The target was a bacterial DUF6566 domain-containing protein. Its site comprised a helical face, an adjoining loop and a few strand residues, and the binder was an antibody Fv. The structures and outcomes described here were all model predictions, never experimental results.

Target sequence: MQYFKGRSHAMNGIPYKGYEIRPTPMQLADTGEWNMELYISKDSGNEITERKFSAGNTFTTKEEAIQHCINFGKQIIDGKSENCTVADL

Starting antibody: VH: QVQLQQSGPEDVKPGASVKISCKASGYSISSGNARWNWVKQSPGKGLEWLAHIFANGYPFYNPSLKSRATLTVDKSSSTVYLELRSLTSEDSSVYYCARISRRDGTRLMDYWGQGTTVTVSS VL: DIVMTQTPSSLPVSLGDQASISCRSSQSLLTDNGINLLEWYLQKPGQSPKLLIYKASTRFSGVPDRFSGSGSGTDFTLKISRVEAEDLGIYYCFQGFTGIYTFGAGTKLELK

Folding the sequences together gives this model.
């Protein structure tokens, strides 16, 4: 069962309004910049669902990309993103 | 040649809102990694970064704004807006917009607006 | 937040002097690609800030070669080999390494 087997090592996640935001920026080979790529998950008690999100924005450092993944994730959860939602999770 | 033209000075009362514009000319706002910073300078004090917005409308705010700010982009007029709400005397400052552009594997603020003075007085 | 500590806060000079301004960051600004994300800006009286130096040591277009930047990691220096009247104003160092951007408090270069 996922609930009992190590949810504790999902250590990059940031809790927000019943969801978890997990930044997963990737370094682009052509520019060396970091993309805005993240997962948002919801624990409904007997299962965890998650969805991957990305945008075309890129950043010079991994640290900056992580900060923006968190900010973008919060915007999605708050319903403030035009093209991205978690309402159906 | 790129120029950033900001809206004129604002004299407002505490609790009011202000909306400052920054119009780019010689450069069309398009999708990509271009973005615009907003920077505050209080009288006799240094520079404080407030927020930035990407051309695709994705904004990011300094937590110090306490959700009192909204950035928007109008691509058709190449204009970025900063709205500040619930103003106090501590918001009396010069506000600059600055374009962030990419160069040589980094980013830099190559063009700055002329500044917009906001005065909050009772 | 990355704290940017500039010294001195005021630097009185005579025209023709050398000038040296220090900036120290609370964490390294050096990227994995060997680029230091440190910039220097000059704000002349009554004007908007203008970029002088980026990547710690690269002069921006049109900046005279009497300006030079050096340093890496956490310690950075801006030098002016011979101060001219047009160089007077407030110098700021700036970091964009994290998502929260910060400036140093500024160094006022002024005549004695």
């Amino acid at each position: 069962m996922q609930y009992f087997k190590g949810r504790s090592h999902a250590m990059n996640g940031i809790p927000y309004k019943g969801y978890e935001i997990r930044p997963t920026p990737m370094q682009l080979a052509d520019t060396g910049e970091w993309n805005m790529e993240l997962y948002i998950s919801k624990d409904s008690g007997n299962e965890i669902t998650e969805r991957k999100f990305s945008a075309g924005n890129t950043f010079t450092t991994k640290e900056e990309a992580i900060q923006h993944c968190i900010n973008f994730g919060k915007q999605i959860i708050d319903g403030k993103s035009e093209n991205c939602t978690v309402a159906d999770l | 040649q790129v120029q950033l033209q900001q809206s004129g000075p604002e004299d407002v009362k505490p609790g009011a809102s202000v909306k400052i514009s920054c119009k780019a000319s010689g450069y069309s706002i398009s999708s990509g990694n271009a973005r615009w910073n907003w920077v505050k300078q209080s009288p006799g004090k240094g520079l404080e970064w407030l927020a930035h917005i990407f051309a695709n409308g994705y904004p990011f705010y300094n937590p110090s704004l306490k959700s009192r700010a909204t950035l928007t982009v109008d691509k058709s007029s190449s204009t970025v807006y900063l709205e500040l709400r619930s103003l106090t005397s501590e918001d009396s400052s010069v506000y600059y917009c600055a374009r962030i552009s990419r160069r040589d594997g980094t980013r830099l603020m190559d063009y700055w607006g002329q500044g917009t003075t906001v005065t909050v007085s009772s | 937040d990355i704290v940017m500590t500039q010294t001195p806060s005021s630097l009185p000079v005579s025209l023709g002097d050398q000038a040296s301004i220090s900036c120290r960051s609370s964490q390294s600004l050096l990227t994995d690609n060997g680029i230091n994300l440190l910039e220097w800006y000059l704000q002349k009286p009554g004007q908007s800030p203008k970029l002088l130096i980026y990547k710690a040591s690269t002069r921006f277009s049109g900046v005279p070669d009497r300006f030079s930047g050096s340093g890496s990691g956490t310690d950075f220096t801006l030098k002016i080999s011979r101060v001219e009247a047009e160089d007077l104003g407030i110098y700021y160092c700036f970091q964009g390494f994290t998502g929260i951007y910060t400036f140093g408090a500024g160094t006022k270069l002024e005549l004695k």

Numbering ran sequentially along each chain rather than by an antibody scheme. The target's helical face extended from Glu63 to Gln75 and its loop from Ala55 to Thr61, with Glu33 and Met36 on the strands.

The first candidate carried light-chain T31I, replacing a threonine that grazed the target's Thr61. The variant probably bound about as well as the start in the model, and was not kept. Isoleucine only brushed Thr60 and Thr61, apparently burying too little surface to matter.

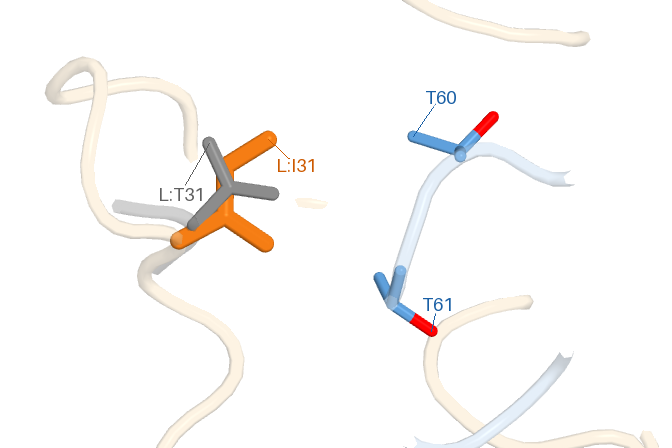
Light-chain T31I beside target Thr60 and Thr61, with the old side chain gray, the new one orange and the target blue. The close-ups each come from a single predicted structure, whose polar contacts are dashed; the text counts only contacts that most of the models share.

Next came heavy-chain N56S and Y58N with light-chain T98K. Asn56 had hydrogen-bonded to the target's Asn57, and Thr98 had skimmed Glu63 and Glu64. Tyr58 had packed against Met36, His68 and Phe72 and bonded to His68 and Asn71. Together, the substitutions appeared binding-neutral in the prediction and were set aside. Ser56 lost its bond, but Asn58 bonded to the target's Asn57 and Gln75, and Lys98 leaned on Glu63, perhaps offsetting the missing ring.

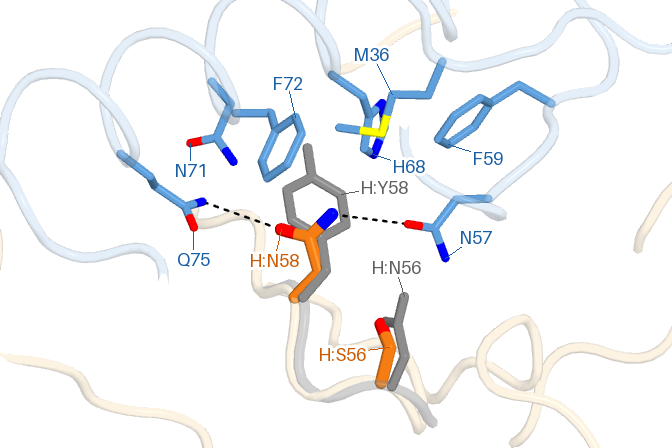
Heavy-chain Y58N and N56S near target Met36, Asn57, His68, Phe72 and Gln75.

Heavy-chain Y58D replaced the same tyrosine alone. It seemed to diminish predicted affinity and was dropped. No reliable pose emerged, but a carboxylate beside the target's nonpolar Met36 and Phe72 would plausibly shed water without compensation.

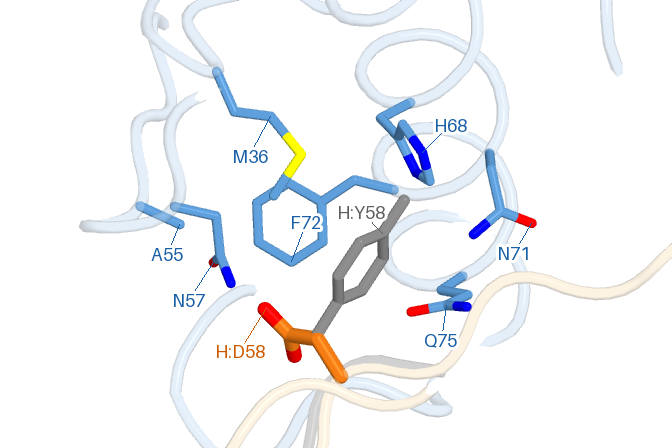
Heavy-chain Y58D, overlaid on the earlier pose, near target Met36, His68 and Phe72.

Heavy-chain F60T and R102T were combined with light-chain Y101K. Phe60 had rested on the target's Gln67, His68 and Asn71, Arg102 had formed a salt bridge with Glu33, and Tyr101 had bonded to Glu64. Against the incumbent, still the starting design, this candidate likely lost heavily on computed binding. The model could not place it with confidence, perhaps because three separate contacts had been disturbed at once.

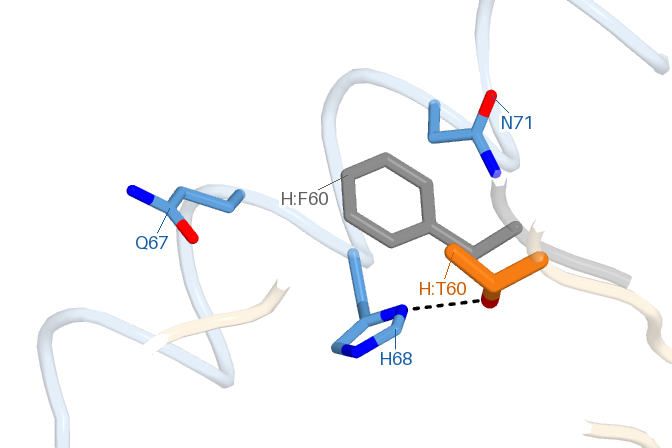
Heavy-chain F60T with target Gln67, His68 and Asn71.

Another candidate joined heavy-chain N56T and R107K to light-chain G99Y. Asn56 had bonded to the target's Asn57, while Arg107 lay lightly against Thr60, and Gly99 against Glu64, Gln67 and His68. Modelled binding was probably about equal, so the incumbent stayed. Lys107 paired with Glu64 and Tyr99 packed on Gln67, but Thr56 lost its bond and other contacts loosened, which may have cancelled the gains.

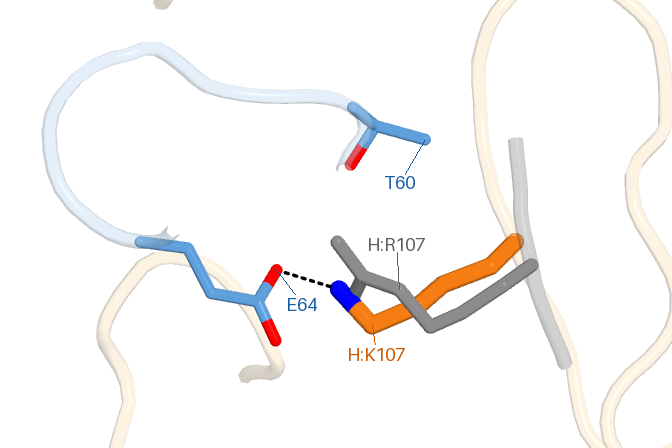
Heavy-chain R107K with target Thr60 and Glu64.

Heavy-chain G32S, F60Y and R107N followed. Gly32 had no lasting contact, Phe60 lay on the target's Gln67, His68 and Asn71, and Arg107 grazed Thr60. Taken together, they appeared to favor predicted binding, and this candidate became the incumbent. Tyr60 kept ring packing and bonded to Gln67, Asn107 bonded to Thr60, and Ser32 brushed the target loop. The added hydrogen bonds offered a likely explanation, though no substitution was isolated.

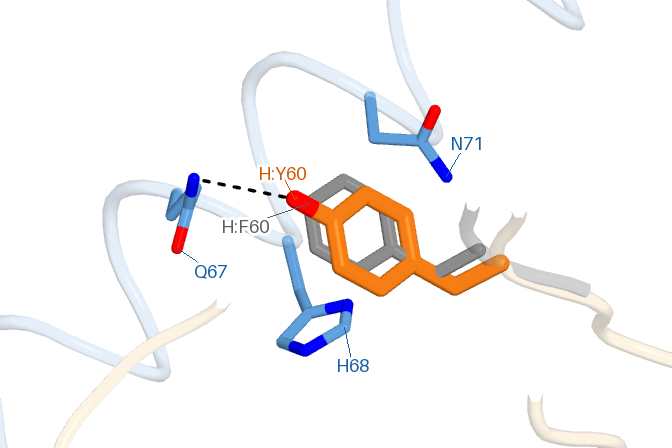
Heavy-chain F60Y against target Gln67, His68 and Asn71.

Light-chain G99P replaced a glycine whose backbone now bonded to the target's Gln67. It seemed to enhance predicted affinity greatly and was carried forward. Proline packed against Glu64, Gln67 and His68, although the bonds to Gln67 from this position, light-chain Thr98 and heavy-chain Tyr60 disappeared. Its ring probably filled space against the helix and stiffened CDR-L3, outweighing those losses.

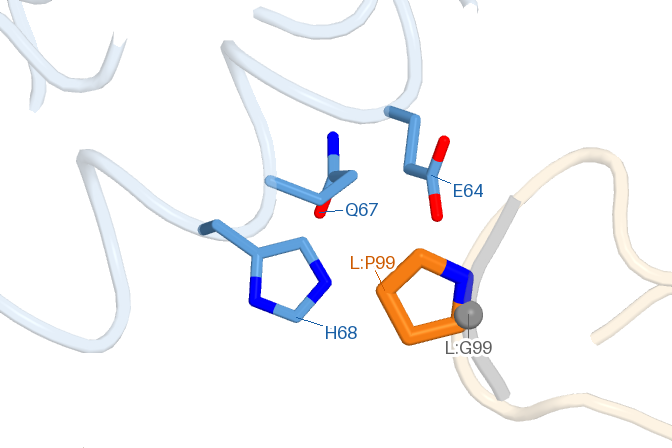
Light-chain G99P against target Glu64, Gln67 and His68.

The next candidate carried heavy-chain F54R, Y58D and R102L. Phe54 had packed on the target's Asn57 and Phe59, Tyr58 on the patch around Met36 and Phe72, and Arg102 had engaged Glu33 and Thr60. It likely lost to the incumbent by a wide predicted margin. With no dependable pose, the reason could only be inferred: charges had replaced two packing rings, while leucine could not form a salt bridge.

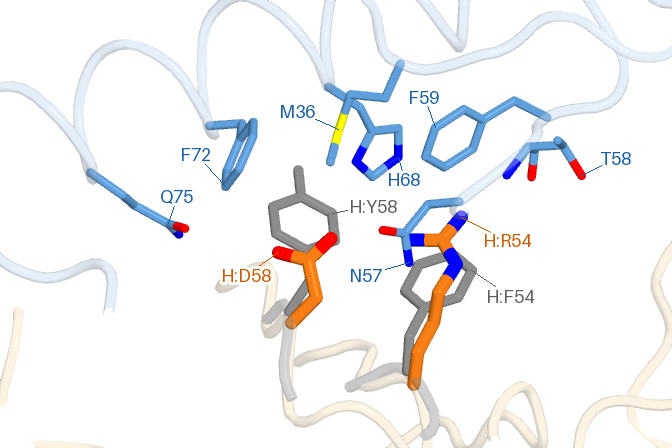
Heavy-chain Y58D and F54R, overlaid on the earlier pose, near target Met36, Asn57, Phe59 and Phe72.

Heavy-chain R35N and F54Y came with light-chain T31D. Arg35 had paired with the target's Glu64, Phe54 had covered Asn57 and Phe59, and Thr31 now packed on Thr61. The variant probably bound far worse in the model and was discarded. Tyr54 preserved the packing, but Asn35 lost contact and Asp31 made only glancing ones. Removing a positive charge and adding a negative one near an acidic surface may have been costly.

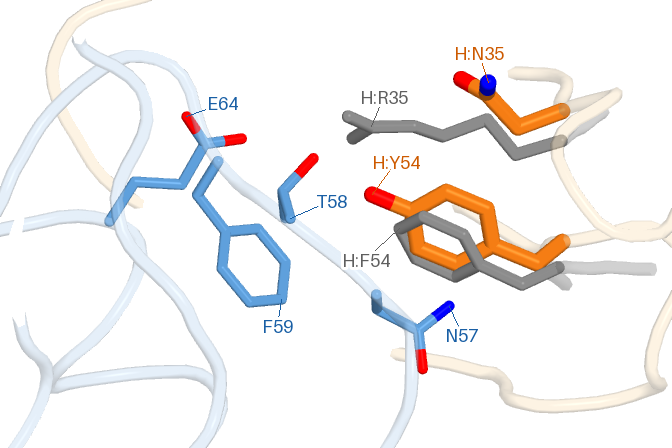
Heavy-chain F54Y and R35N with target Asn57, Phe59 and Glu64.

The heavy-chain reversions S32G and Y60F accompanied light-chain F97R. Ser32 had brushed the target loop, Tyr60 had packed on His68 and Asn71, and Phe97 on Glu63. The set appeared neutral for computed binding and was not adopted. Phe60 packed as tyrosine had, suggesting that the hydroxyl was dispensable. Arg97 gained a salt bridge to Glu63 while heavy-chain Arg35 lost its own to Glu64, possibly an even trade.

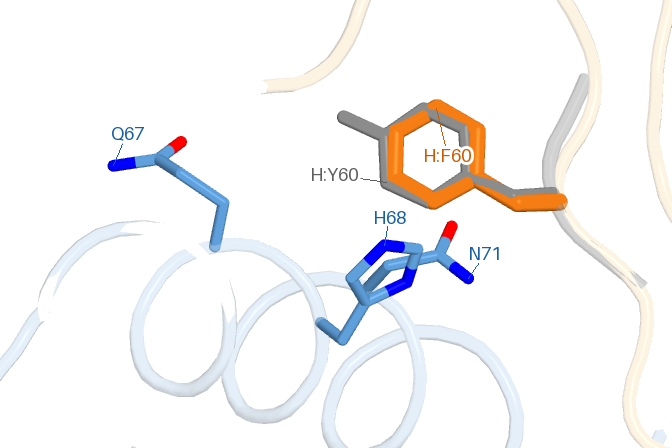
Heavy-chain Y60F with target Gln67, His68 and Asn71.

Heavy-chain N33D, R35M and Y60N altered an asparagine bonded to the target's Thr58, the arginine paired with Glu64, and the ring on His68 and Asn71. They seemed to diminish predicted affinity sharply and were rejected. No convincing pose was found. Lost ring packing and a more negative binder were both plausible causes.

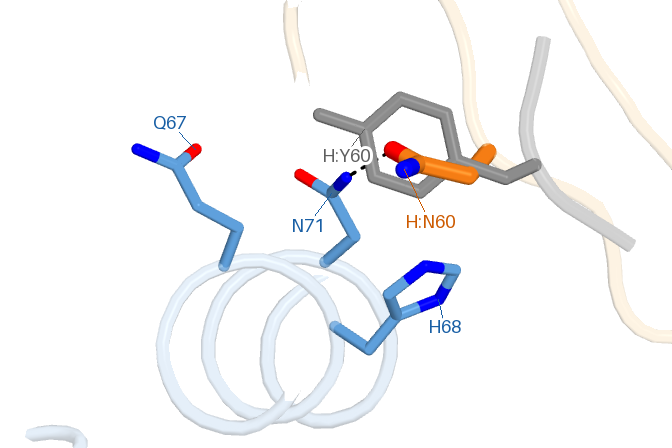
Heavy-chain Y60N with target Gln67, His68 and Asn71.

Heavy-chain Y58W was tried with light-chain T31D and G96A. Tyr58 had spanned the target's Met36, His68 and Phe72, Thr31 had rested on Thr61, and Gly96 had skimmed Glu64. This candidate likely lost to the incumbent on modelled binding. The light-chain positions kept their contacts, whereas tryptophan left Met36 and His68 to lie on Phe72, Gln75 and Ser81. It may have been too bulky for the original niche.

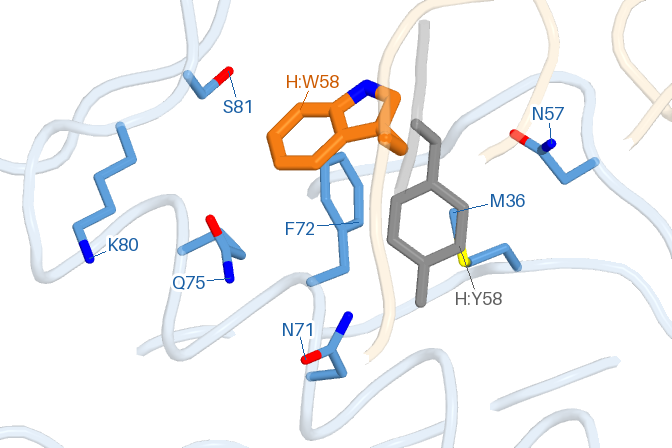
Heavy-chain Y58W near target Met36, Phe72, Gln75 and Ser81.

Heavy-chain H52R, F54W and Y58K all fell in CDR-H2. His52 had lightly touched the target's His68, Phe54 had covered Asn57 and Phe59, and Tyr58 had covered Met36 and Phe72. Predicted binding was probably far worse, and the incumbent stood. The pose was too uncertain to read, although crowding and another charge at position 58 were reasonable suspects.

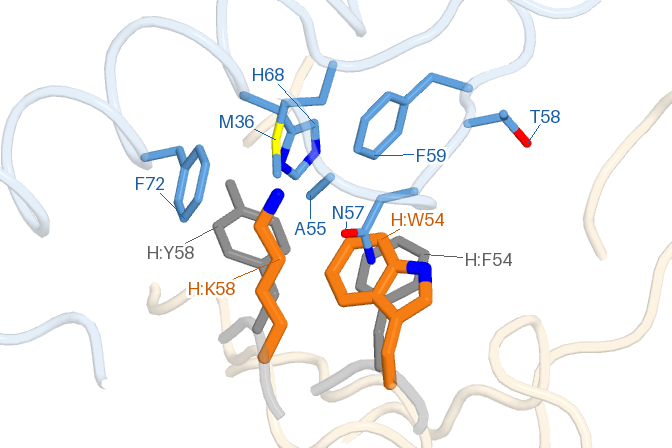
Heavy-chain Y58K and F54W, overlaid on the earlier pose, near target Met36, Asn57, Phe59 and Phe72.

Heavy-chain P59A and Y60F were paired with light-chain P99G. The Pro59 backbone had bonded to the target's Asn71 and Gln75, Tyr60 had packed on His68 and Asn71, and Pro99 on Glu64, Gln67 and His68. Together, they appeared to disfavor predicted binding strongly and were dropped. Ala59 kept only the Gln75 bond, Phe60 packed as before, and Gly99 traded packing for a backbone bond to Gln67. Given the earlier isolated gain from G99P, its reversal probably explained much of the loss.

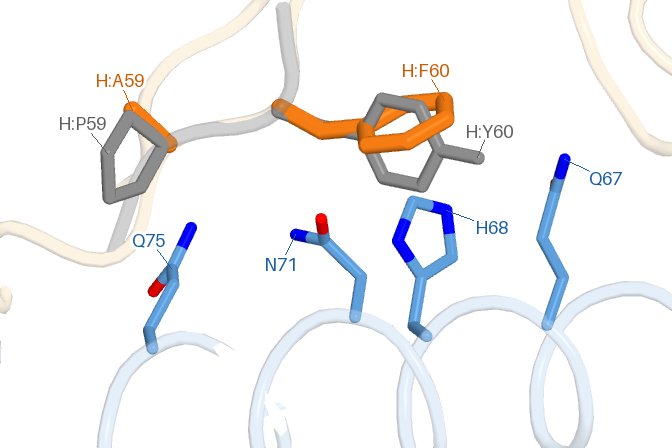
Heavy-chain Y60F and P59A with target His68, Asn71 and Gln75.

Heavy-chain N33Q and Y58I came with light-chain F97Y. Asn33 had bonded to the target's Thr58, Tyr58 had combined broad packing with bonds to His68 and Asn71, and Phe97 had rested on Glu63. The substitutions seemed to enhance predicted affinity and were kept. Gln33 made no stable contact, Ile58 packed on Met36 and Phe72, and heavy-chain His52 now bonded to His68. Tyr97 bonded to Glu63 and, through its backbone, to Thr61. A compact nonpolar fit and the new bonds may have shared the credit.

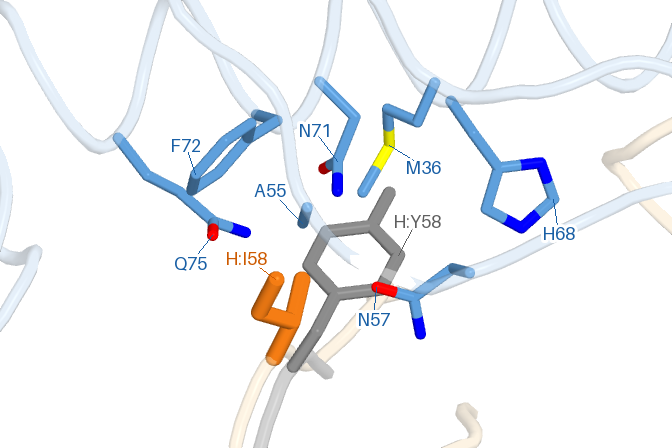
Heavy-chain Y58I near target Met36, His68 and Phe72.

That candidate was the best overall, with a confidently modelled interface and far better predicted binding than the start. It carried heavy-chain G32S, N33Q, Y58I, F60Y and R107N, and light-chain F97Y and G99P.

Final antibody: VH: QVQLQQSGPEDVKPGASVKISCKASGYSISSSQARWNWVKQSPGKGLEWLAHIFANGIPYYNPSLKSRATLTVDKSSSTVYLELRSLTSEDSSVYYCARISRRDGTNLMDYWGQGTTVTVSS VL: DIVMTQTPSSLPVSLGDQASISCRSSQSLLTDNGINLLEWYLQKPGQSPKLLIYKASTRFSGVPDRFSGSGSGTDFTLKISRVEAEDLGIYYCFQGYTPIYTFGAGTKLELK

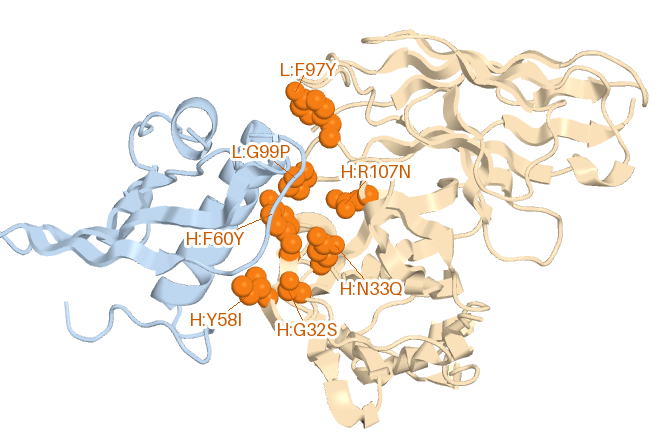
The final complex, with the target pale blue, the binder pale orange and side chains that differ from the start as orange spheres.

The predictions most clearly favored proline at light-chain 99, against the target's Glu64, Gln67 and His68. They also favored an uncharged residue at heavy-chain 58, with isoleucine meeting Met36 and Phe72 in the best design. Aromatic rings suited heavy-chain 54, over Asn57 and Phe59, and heavy-chain 60, over His68 and Asn71, while the heavy-chain Pro59 backbone held Asn71 and Gln75. The target's glutamates were met by heavy-chain Arg35 and Arg102 and light-chain Tyr97 and Tyr101, although these preferences rested on combined substitutions. The predictions argued against charge, and possibly excess bulk, at heavy-chain 58, against glycine at light-chain 99, and against stripping away interface rings and arginines together.